Client: The target is a bacterial GDP-mannose pyrophosphatase: MKQENEKEILYRGNYLQLVKKQNWEWVERVNCSGVVMMLGMTAERKVILVEQYRVSLGKNVIEFPAGLVGDQDKAENLETAARREFLEETGYTAERWTLLMDGPPSAGMSSETVSIFLAEALKKVGAGGGDESEKITVHEVELSQVEEWLWTRRREGTAVDPKVYSGLYFLLAAKEPAPA

The starting design is a 94-residue minibinder: NKLENLLIILIDILEYYKRKFKKAGKKTTKLIDDLLDIVKEFIKDNNEDLEELKEKMEEKFDEFDTDDEEAEEDAALLKEYLLEILEEYLEEEQ

Folding the sequences together gives this model.
Amino acid sequence: MKQENEKEILYRGNYLQLVKKQNWEWVERVNCSGVVMMLGMTAERKVILVEQYRVSLGKNVIEFPAGLVGDQDKAENLETAARREFLEETGYTAERWTLLMDGPPSAGMSSETVSIFLAEALKKVGAGGGDESEKITVHEVELSQVEEWLWTRRREGTAVDPKVYSGLYFLLAAKEPAPA
Amino acid sequence: NKLENLLIILIDILEYYKRKFKKAGKKTTKLIDDLLDIVKEFIKDNNEDLEELKEKMEEKFDEFDTDDEEAEEDAALLKEYLLEILEEYLEEEQ
């Protein structure tokens, strides 16, 4: 059949759509070109994490700061989105931004990719907390304490996004390369 | 380069506070727009005189006059953040 090789929209919401191609179904975002996730650590070696209530899970979730690309400006590039979202959510700017990788957070369910940025030389210039539609708690956690802190939060019933551990891997591995 | 990064950071801060102060009134919005124009003109002219940029920004903060105590406090915080970043950059360049 001709339609089996073309993407079909099974349901279109305001923010997400369910699509099908051949025998495979997945979710896509509407009016968004990607997702950025930002890894930041202060000069005092405190990791910047956020916490917010996720309606889909019915609980608070600890995550690295993250946001949508191009949902407000279609021409917005990845780094511009990362800078904007990081400042909005955490109140921090950063002097250096490095794209570490991009990849699918849940390839079996969605075509979404996440671009992971390292932010360096952080400066606090506001309270953060997200935009008017968000209620984001900012956590500044000493790197040496972050595993225990996350363990405690999980025991207390707070969900932790697995990408937090992926991001911590990058922050721990962000040491200077071996000397030449 | 460091100058380009500085100017980007200044614009990011100003755009952030423009969104945050959306309900703060006409005078606060004009202050932020004037500051944005100063930075954008600095970039357009390929100007590298950061002392001049700092002085122009200080003039706009000095001209800001409002009866709203919250708006005055907000402007003072914004001034502190912007000028601190400029001064740190100027010290590093010495």
């Amino acid at each position: 059949m001709k339609q089996e090789n073309e993407k079909e929209i099974l349901y279109r919401g305001n923010y997400l759509q369910l699509v099908k191609k051949q025998n495979w179904e997945w979710v896509e975002r509407v009016n968004c070109s990607g997702v950025v996730m930002m890894l930041g650590m202060t000069a005092e070696r405190k990791v910047i994490l956020v916490e917010q209530y996720r309606v889909s899970l019915g609980k608070n979730v600890i995550e690295f700061p993250a946001g949508l690309v191009g949902d407000q400006d279609k021409a917005e590039n990845l780094e511009t989105a990362a800078r904007r979202e990081f400042l909005e959510e955490t109140g921090y700017t950063a002097e250096r931004w490095t794209l570490l990788m991009d990849g699918p957070p849940s390839a079996g369910m969605s075509s979404e990719t996440v671009s992971i940025f390292l932010a360096e030389a952080l400066k606090k210039v506001g309270a953060g907390g997200g935009d008017e539609s968000e209620k984001i708690t900012v956590h500044e956690v000493e790197l040496s304490q972050v595993e225990e802190w996350l363990w405690t939060r999980r025991r207390e019933g707070t969900a932790v996004d697995p990408k937090v551990y992926s991001g911590l891997y990058f922050l721990l591995a962000a040491k200077e390369p071996a000397p030449a | 380069n460091k100058l380009e990064n500085l100017l980007i950071i200044l614009i990011d801060i100003l755009e952030y506070y423009k969104r945050k102060f959306k309900k703060a009134g006409k005078k606060t919005t004009k202050l932020i727009d004037d500051l944005l124009d100063i930075v954008k003109e600095f970039i357009k002219d390929n100007n590298e005189d950061l002392e001049e940029l700092k002085e122009k920004m200080e003039e706009k903060f000095d001209e800001f006059d409002t009866d709203d105590e919250e708006a005055e406090e907000d402007a003072a915080l914004l001034k502190e953040y912007l000028l601190e970043i400029l001064e740190e950059y100027l010290e590093e360049e010495q």

Where do they meet?

Consultant: All structures and outcomes here are computed predictions, with nothing measured in an assay. The target offers a helix bearing Arg83, Leu87 and Glu88, strands bearing Thr93, Glu95 and Lys123, and a loop around Val125. The binder lays helix 1 across this site, while helix 4 meets target Lys123 and Val125.

Client: How does L3A+I13V look for binding?

Consultant: Unremarkable, with predicted binding about unchanged, so the start remains the working design. In binder helix 1, neither leucine nor alanine at 3 steadily touches the target. Ile13 rests against target Thr93 and Val125; the shorter valine keeps only Val125, apparently at little cost.

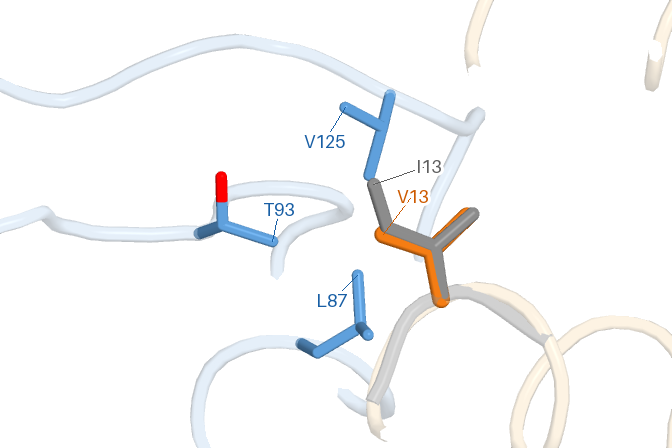
I13V beside target Leu87, Thr93 and Val125, with the old side chain gray, the new orange and target residues blue. Only one of the repeated predictions is pictured each time, with dashes for its possible hydrogen bonds; only those that persist from model to model count as bonds in the text.

Client: Say whether I9V+I13F+Y16F raises binding.

Consultant: It doesn't; predicted binding falls sharply, and the changes are discarded. Beforehand, binder Ile9 touches target Thr93 and Glu95, Ile13 touches Thr93 and Val125, and Tyr16 touches Leu87 and Glu88. Afterwards, the binder cannot be placed reliably. Phenylalanine might crowd position 13, but trimming Ile9 or removing Tyr16's hydroxyl could also matter.

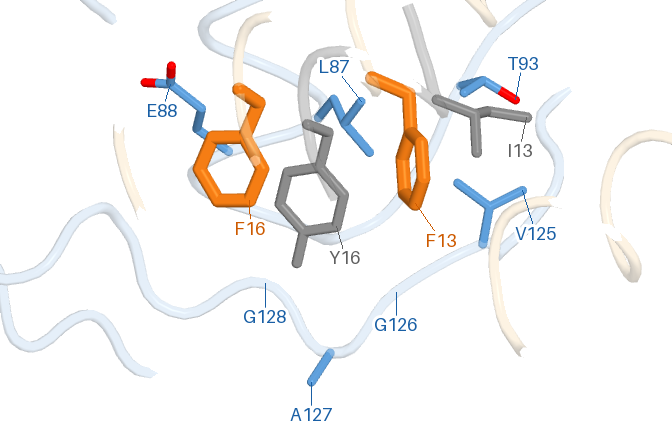
Y16F and I13F with target Leu87, Glu88, Thr93 and Val125.

Client: Is it true that K2R+L6I+Y81N would leave binding unaffected?

Consultant: No, binding is predicted to rise, and this becomes the working design. Binder positions 2 and 6 previously lacked steady contacts; now Arg2 forms a salt bridge with target Glu95, and Ile6 leans against it. On helix 4, Asn81 retains tyrosine's contact with target Val125 and adds a hydrogen bond to its backbone. Binder Lys22 also pairs with target Glu132. Engaging Glu95 plausibly helps, though no change is isolated.

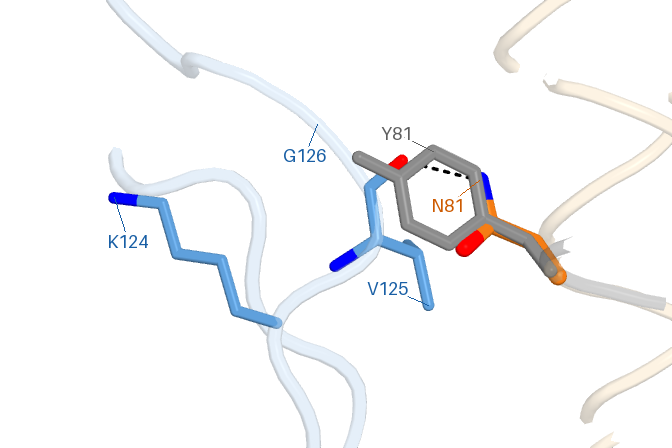
Y81N with target Lys124, Val125 and Gly126.

Client: How does I9V+Y16L+K22N look?

Consultant: Poor; modelled binding deteriorates, so the working design stays. Binder Val9 keeps target Thr93 but loses Glu95, Leu16 keeps Leu87 and Glu88 but loses Gly126, and neutral Asn22 gives up the Glu132 salt bridge. Binder Tyr17 also loses its hydrogen bond to target Val125. New packing against target Arg83 and Arg84 seemingly cannot compensate for the shorter side chains.

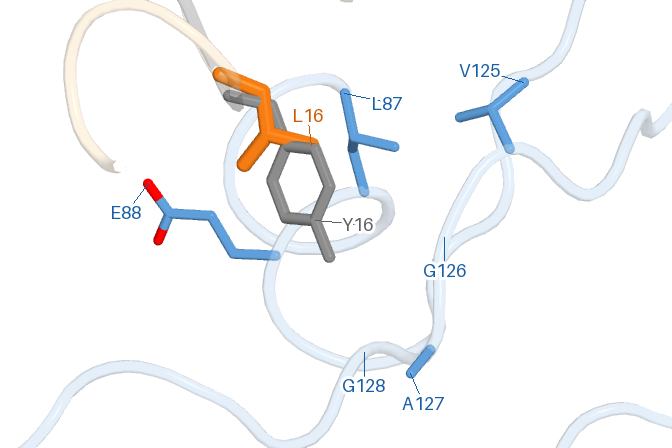
Y16L with target Leu87, Glu88 and Gly126.

Client: Say whether N5R+N81Y raises binding.

Consultant: It doesn't; predicted binding is flat, and neither is kept. Binder Arg5 preserves asparagine's hydrogen bond to the target's Glu95 backbone and adds packing there. Tyr81 still touches target Val125, without the hydrogen bond, and binder Lys22 lets go of Glu132. Gains and losses may cancel.

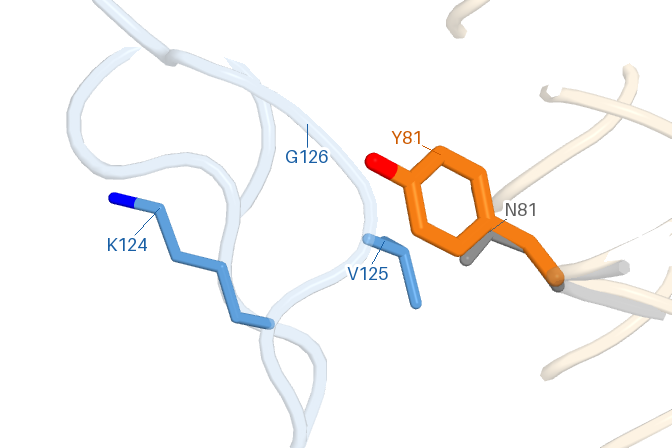
N81Y with target Lys124, Val125 and Gly126.

Client: Would N5R+I9Q leave binding unaffected?

Consultant: No, computed binding rises, and both join the working design. Binder Arg5 trades asparagine's backbone hydrogen bond for a salt bridge with target Glu95, and lies against Glu95 and Arg96. Where binder Ile9 only packed, Gln9 hydrogen-bonds to target Thr93 while touching Ala94 and Glu95. Long polar side chains seem to suit this strand, since they can both pack and pair with its polar groups.

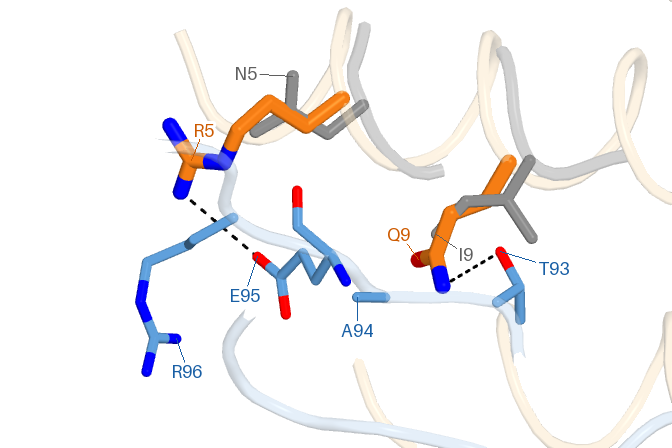
I9Q and N5R with target Thr93, Ala94, Glu95 and Arg96.

Client: How does R2P+R5Y+I8V look for binding?

Consultant: Very poor; predicted binding deteriorates greatly, and the set is dropped. Binder Pro2 has no lasting contact, while Tyr5 still touches target Glu95 and Arg96, and Val8, like isoleucine, touches target Arg83. The arginines' salt bridges to Glu95 vanish, suggesting that packing cannot replace charge here. Proline may also disturb the helix.

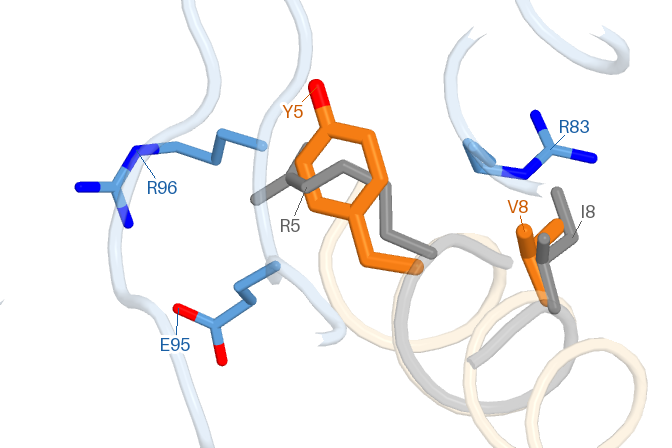
R5Y and I8V with target Arg83, Glu95 and Arg96.

Client: Say whether I6H+I85Y raises binding.

Consultant: It doesn't; it lowers predicted binding, so neither stays. Binder His6 loses isoleucine's contact with target Glu95. On helix 4, the larger Tyr85 reaches target Val125 as well as Lys123. Other contacts shift: binder Glu92 replaces Glu84 in pairing with Lys123, Ile8 leaves target Arg83, and Asn81 loses its hydrogen bond while Arg5 gains one. The added bulk may be displacing the binder.

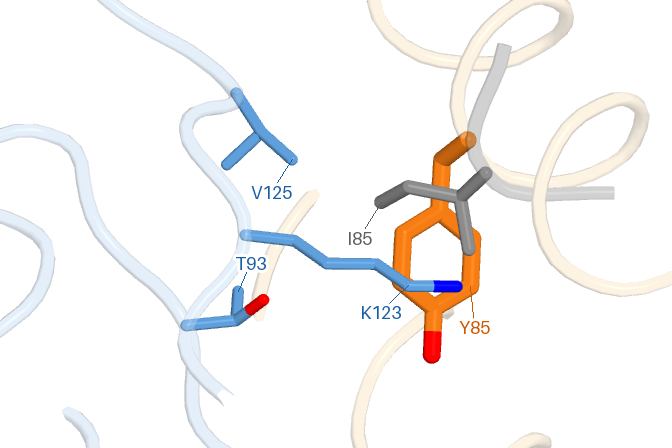
I85Y with target Thr93, Lys123 and Val125, the old binder superimposed on the new pose.

Client: Is it true that E41D+N46G+N81Y would leave binding unaffected?

Consultant: No, binding is expected to rise, making this the working design. Binder positions 41, in helix 2, and 46, in a loop, have no steady target contact before or after. Tyr81 stays against target Val125 but lacks asparagine's hydrogen bond, and binder Tyr16 loses target Gly126. These contacts don't explain the gain.

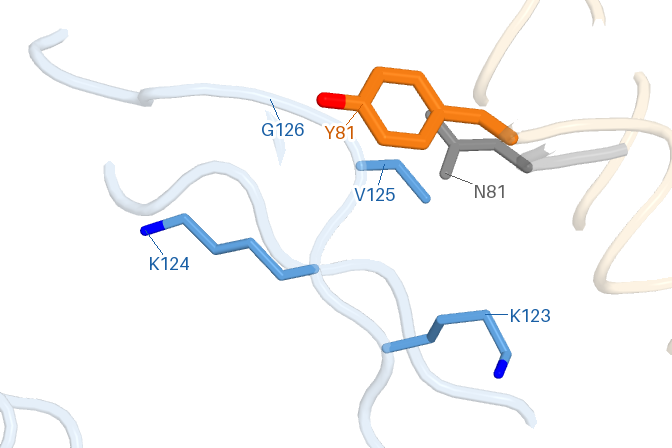
N81Y with target Lys123, Lys124, Val125 and Gly126.

Client: How does I8V+Q9Y+R19Y look?

Consultant: Very poor; modelled binding falls steeply, and nothing is kept. In the working design, binder Ile8 touches target Arg83, Gln9 hydrogen-bonds to Thr93, and Arg19 lies against Arg84 and pairs with target Glu88. The variant has no trustworthy placement. Perhaps rigid, uncharged tyrosines cannot reproduce those polar pairings.

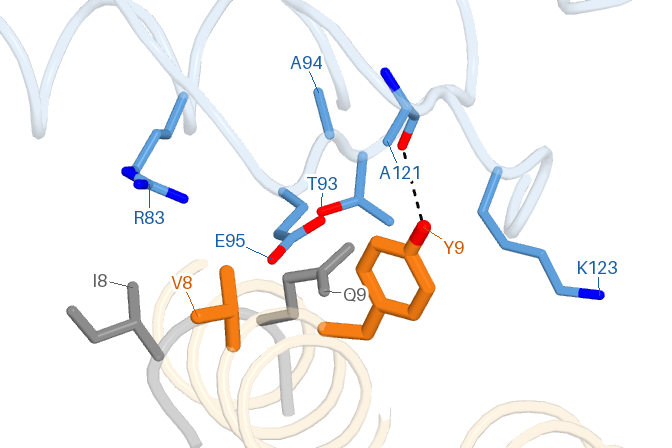
Q9Y and I8V with target Arg83, Thr93, Ala94 and Glu95.

Client: Say whether L3A+I13V+D74N raises binding.

Consultant: It doesn't; predicted binding is flat, and the working design stands. Binder positions 3 and 74 remain off the interface. Val13 touches target Thr93 and Val125, where Ile13 now reaches only Val125. Either branched aliphatic residue seems adequate.

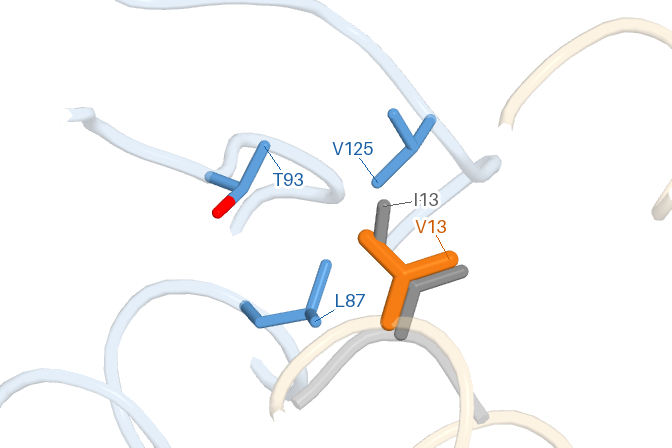
I13V with target Leu87, Thr93 and Val125.

Client: Would Y17A+K60R leave binding unaffected?

Consultant: No, predicted binding drops, so the pair is rejected. Binder Tyr17 hydrogen-bonds to the backbone of target Val125, and alanine has neither the reach nor the hydroxyl for that. Position 60, in helix 3, makes no steady contact either way, so losing tyrosine is the likelier cause.

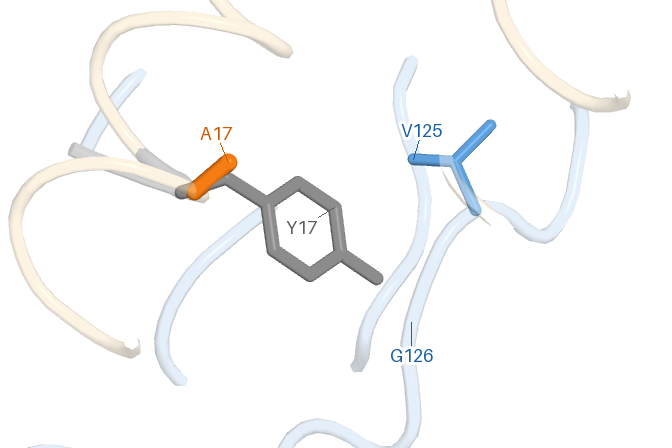
Y17A with target Val125 and Gly126.

Client: How does G25S+T28L+D33Q look for binding?

Consultant: Unremarkable, with computed binding essentially unchanged, and they aren't adopted. Binder position 25 is in a loop, and 28 and 33 are in helix 2. Neither the old nor the new residues engage the target steadily, which probably explains the tolerance.

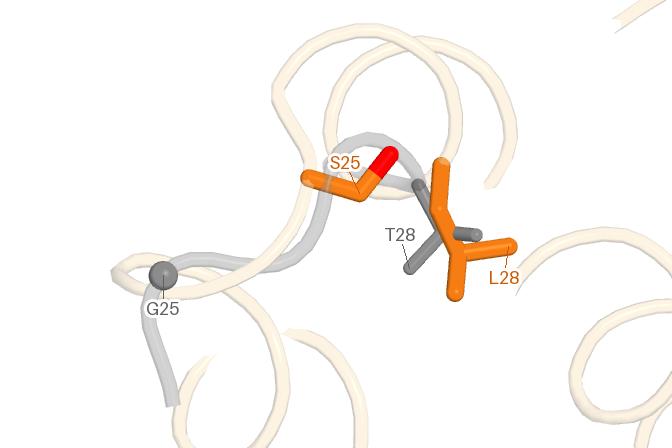
G25S and T28L, the old binder superimposed on the new pose, with no target residue near enough to draw.

Client: Say whether Q9N+Y16M+E84R raises binding.

Consultant: It doesn't; it greatly lowers predicted binding, and the working design stays. Beforehand, binder Gln9 bonds to target Thr93, Tyr16 covers target Leu87 and Glu88, and Glu84 only grazes Lys123. The new arrangement is too uncertain to read. Asparagine may fall short, methionine lacks the broad ring, and arginine could repel Lys123.

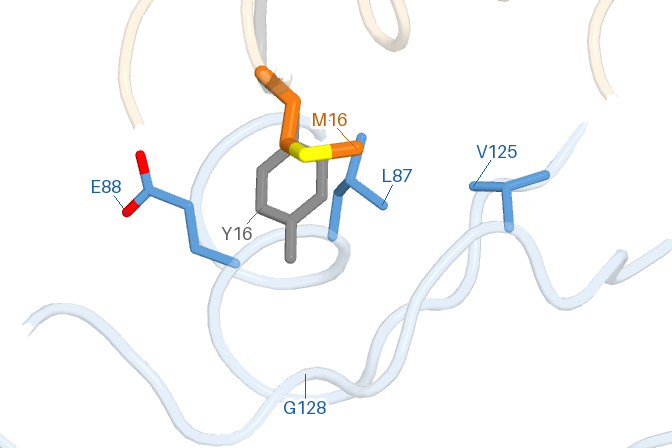
Y16M with target Leu87, Glu88, Val125 and Gly128, the variant superimposed on the earlier pose.

Client: Is it true that R5K+D12G+K23P would leave binding unaffected?

Consultant: No, a large drop is predicted, so all are discarded. Binder Lys5 still touches target Glu95 and Arg96 but, despite its charge, loses the salt bridge. Gly12 forfeits aspartate's salt bridge with target Arg83 and merely brushes Leu87. Pro23 loses lysine's faint contact with target Asp131. Glycine and proline could also destabilize helix 1.

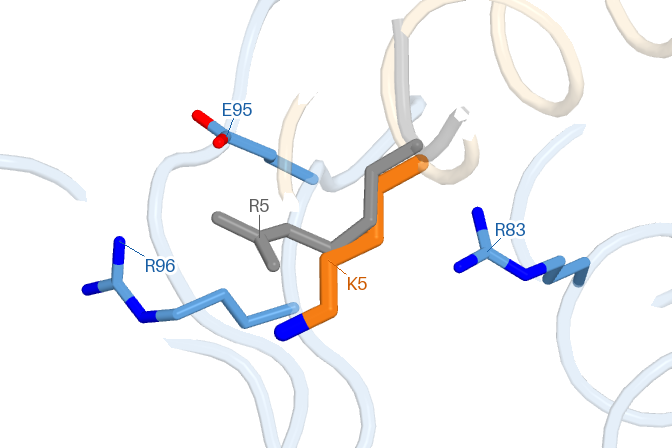
R5K with target Arg83, Glu95 and Arg96.

Client: How does R2Q+Y81N+E88K look?

Consultant: Poor; predicted binding deteriorates, and the changes aren't kept. Binder Gln2 only grazes target Glu95, losing the salt bridge. Binder residue 88, now lysine, switches partners from target Lys123 to Glu95, while binder Arg5 loses its own Glu95 bridge. Asn81 touches target Lys123 as well as Val125, but that apparently cannot offset the disrupted charge pairs.

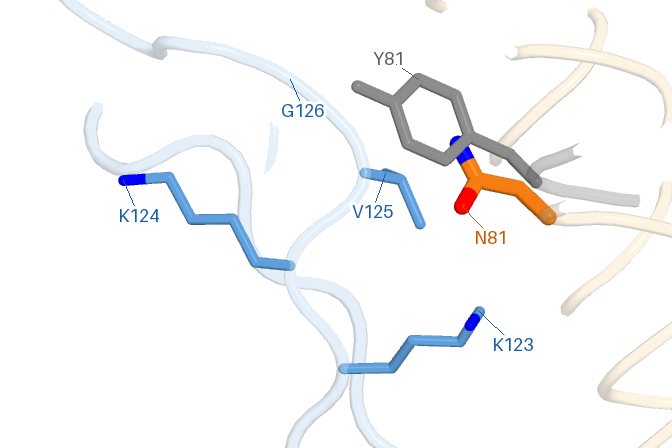
Y81N with target Lys123, Lys124, Val125 and Gly126.

Client: Which design is best overall?

Consultant: The one carrying K2R+N5R+L6I+I9Q+E41D+N46G, with position 81 back to tyrosine. It is predicted to bind far better than the start, with a confidently modelled interface: NRLERILIQLIDILEYYKRKFKKAGKKTTKLIDDLLDIVKDFIKDGNEDLEELKEKMEEKFDEFDTDDEEAEEDAALLKEYLLEILEEYLEEEQ

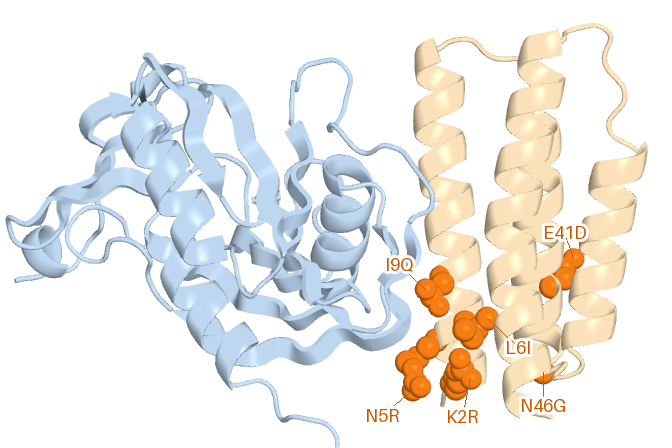
The whole final complex, target pale blue and binder pale orange, with side chains that differ from the start as orange spheres.

Client: What does this target want from a binder?

Consultant: The changes come in groups, so individual roles are inferred. The predictions favor surrounding target Glu95 with binder Arg2 and Arg5 for charge and Ile6 for packing, with Gln9 hydrogen-bonding to target Thr93. They favor keeping opposite charges paired: binder Asp12 with target Arg83, binder Arg19 with target Glu88, and binder Glu88 with target Lys123.

For packing, the favored binder has Ile8 against target Arg83, Tyr16 over Leu87 and Glu88, and Ile85 against Lys123. Around target Val125, it has isoleucine or valine at 13, Tyr17 bonding to the backbone, and Tyr81, though asparagine also fits there.

The predictions disfavor sets of changes that remove those salt bridges, shrink binder Tyr16 or Tyr17, put aromatic bulk at 9, 13 or 85, or introduce glycine or proline into helix 1.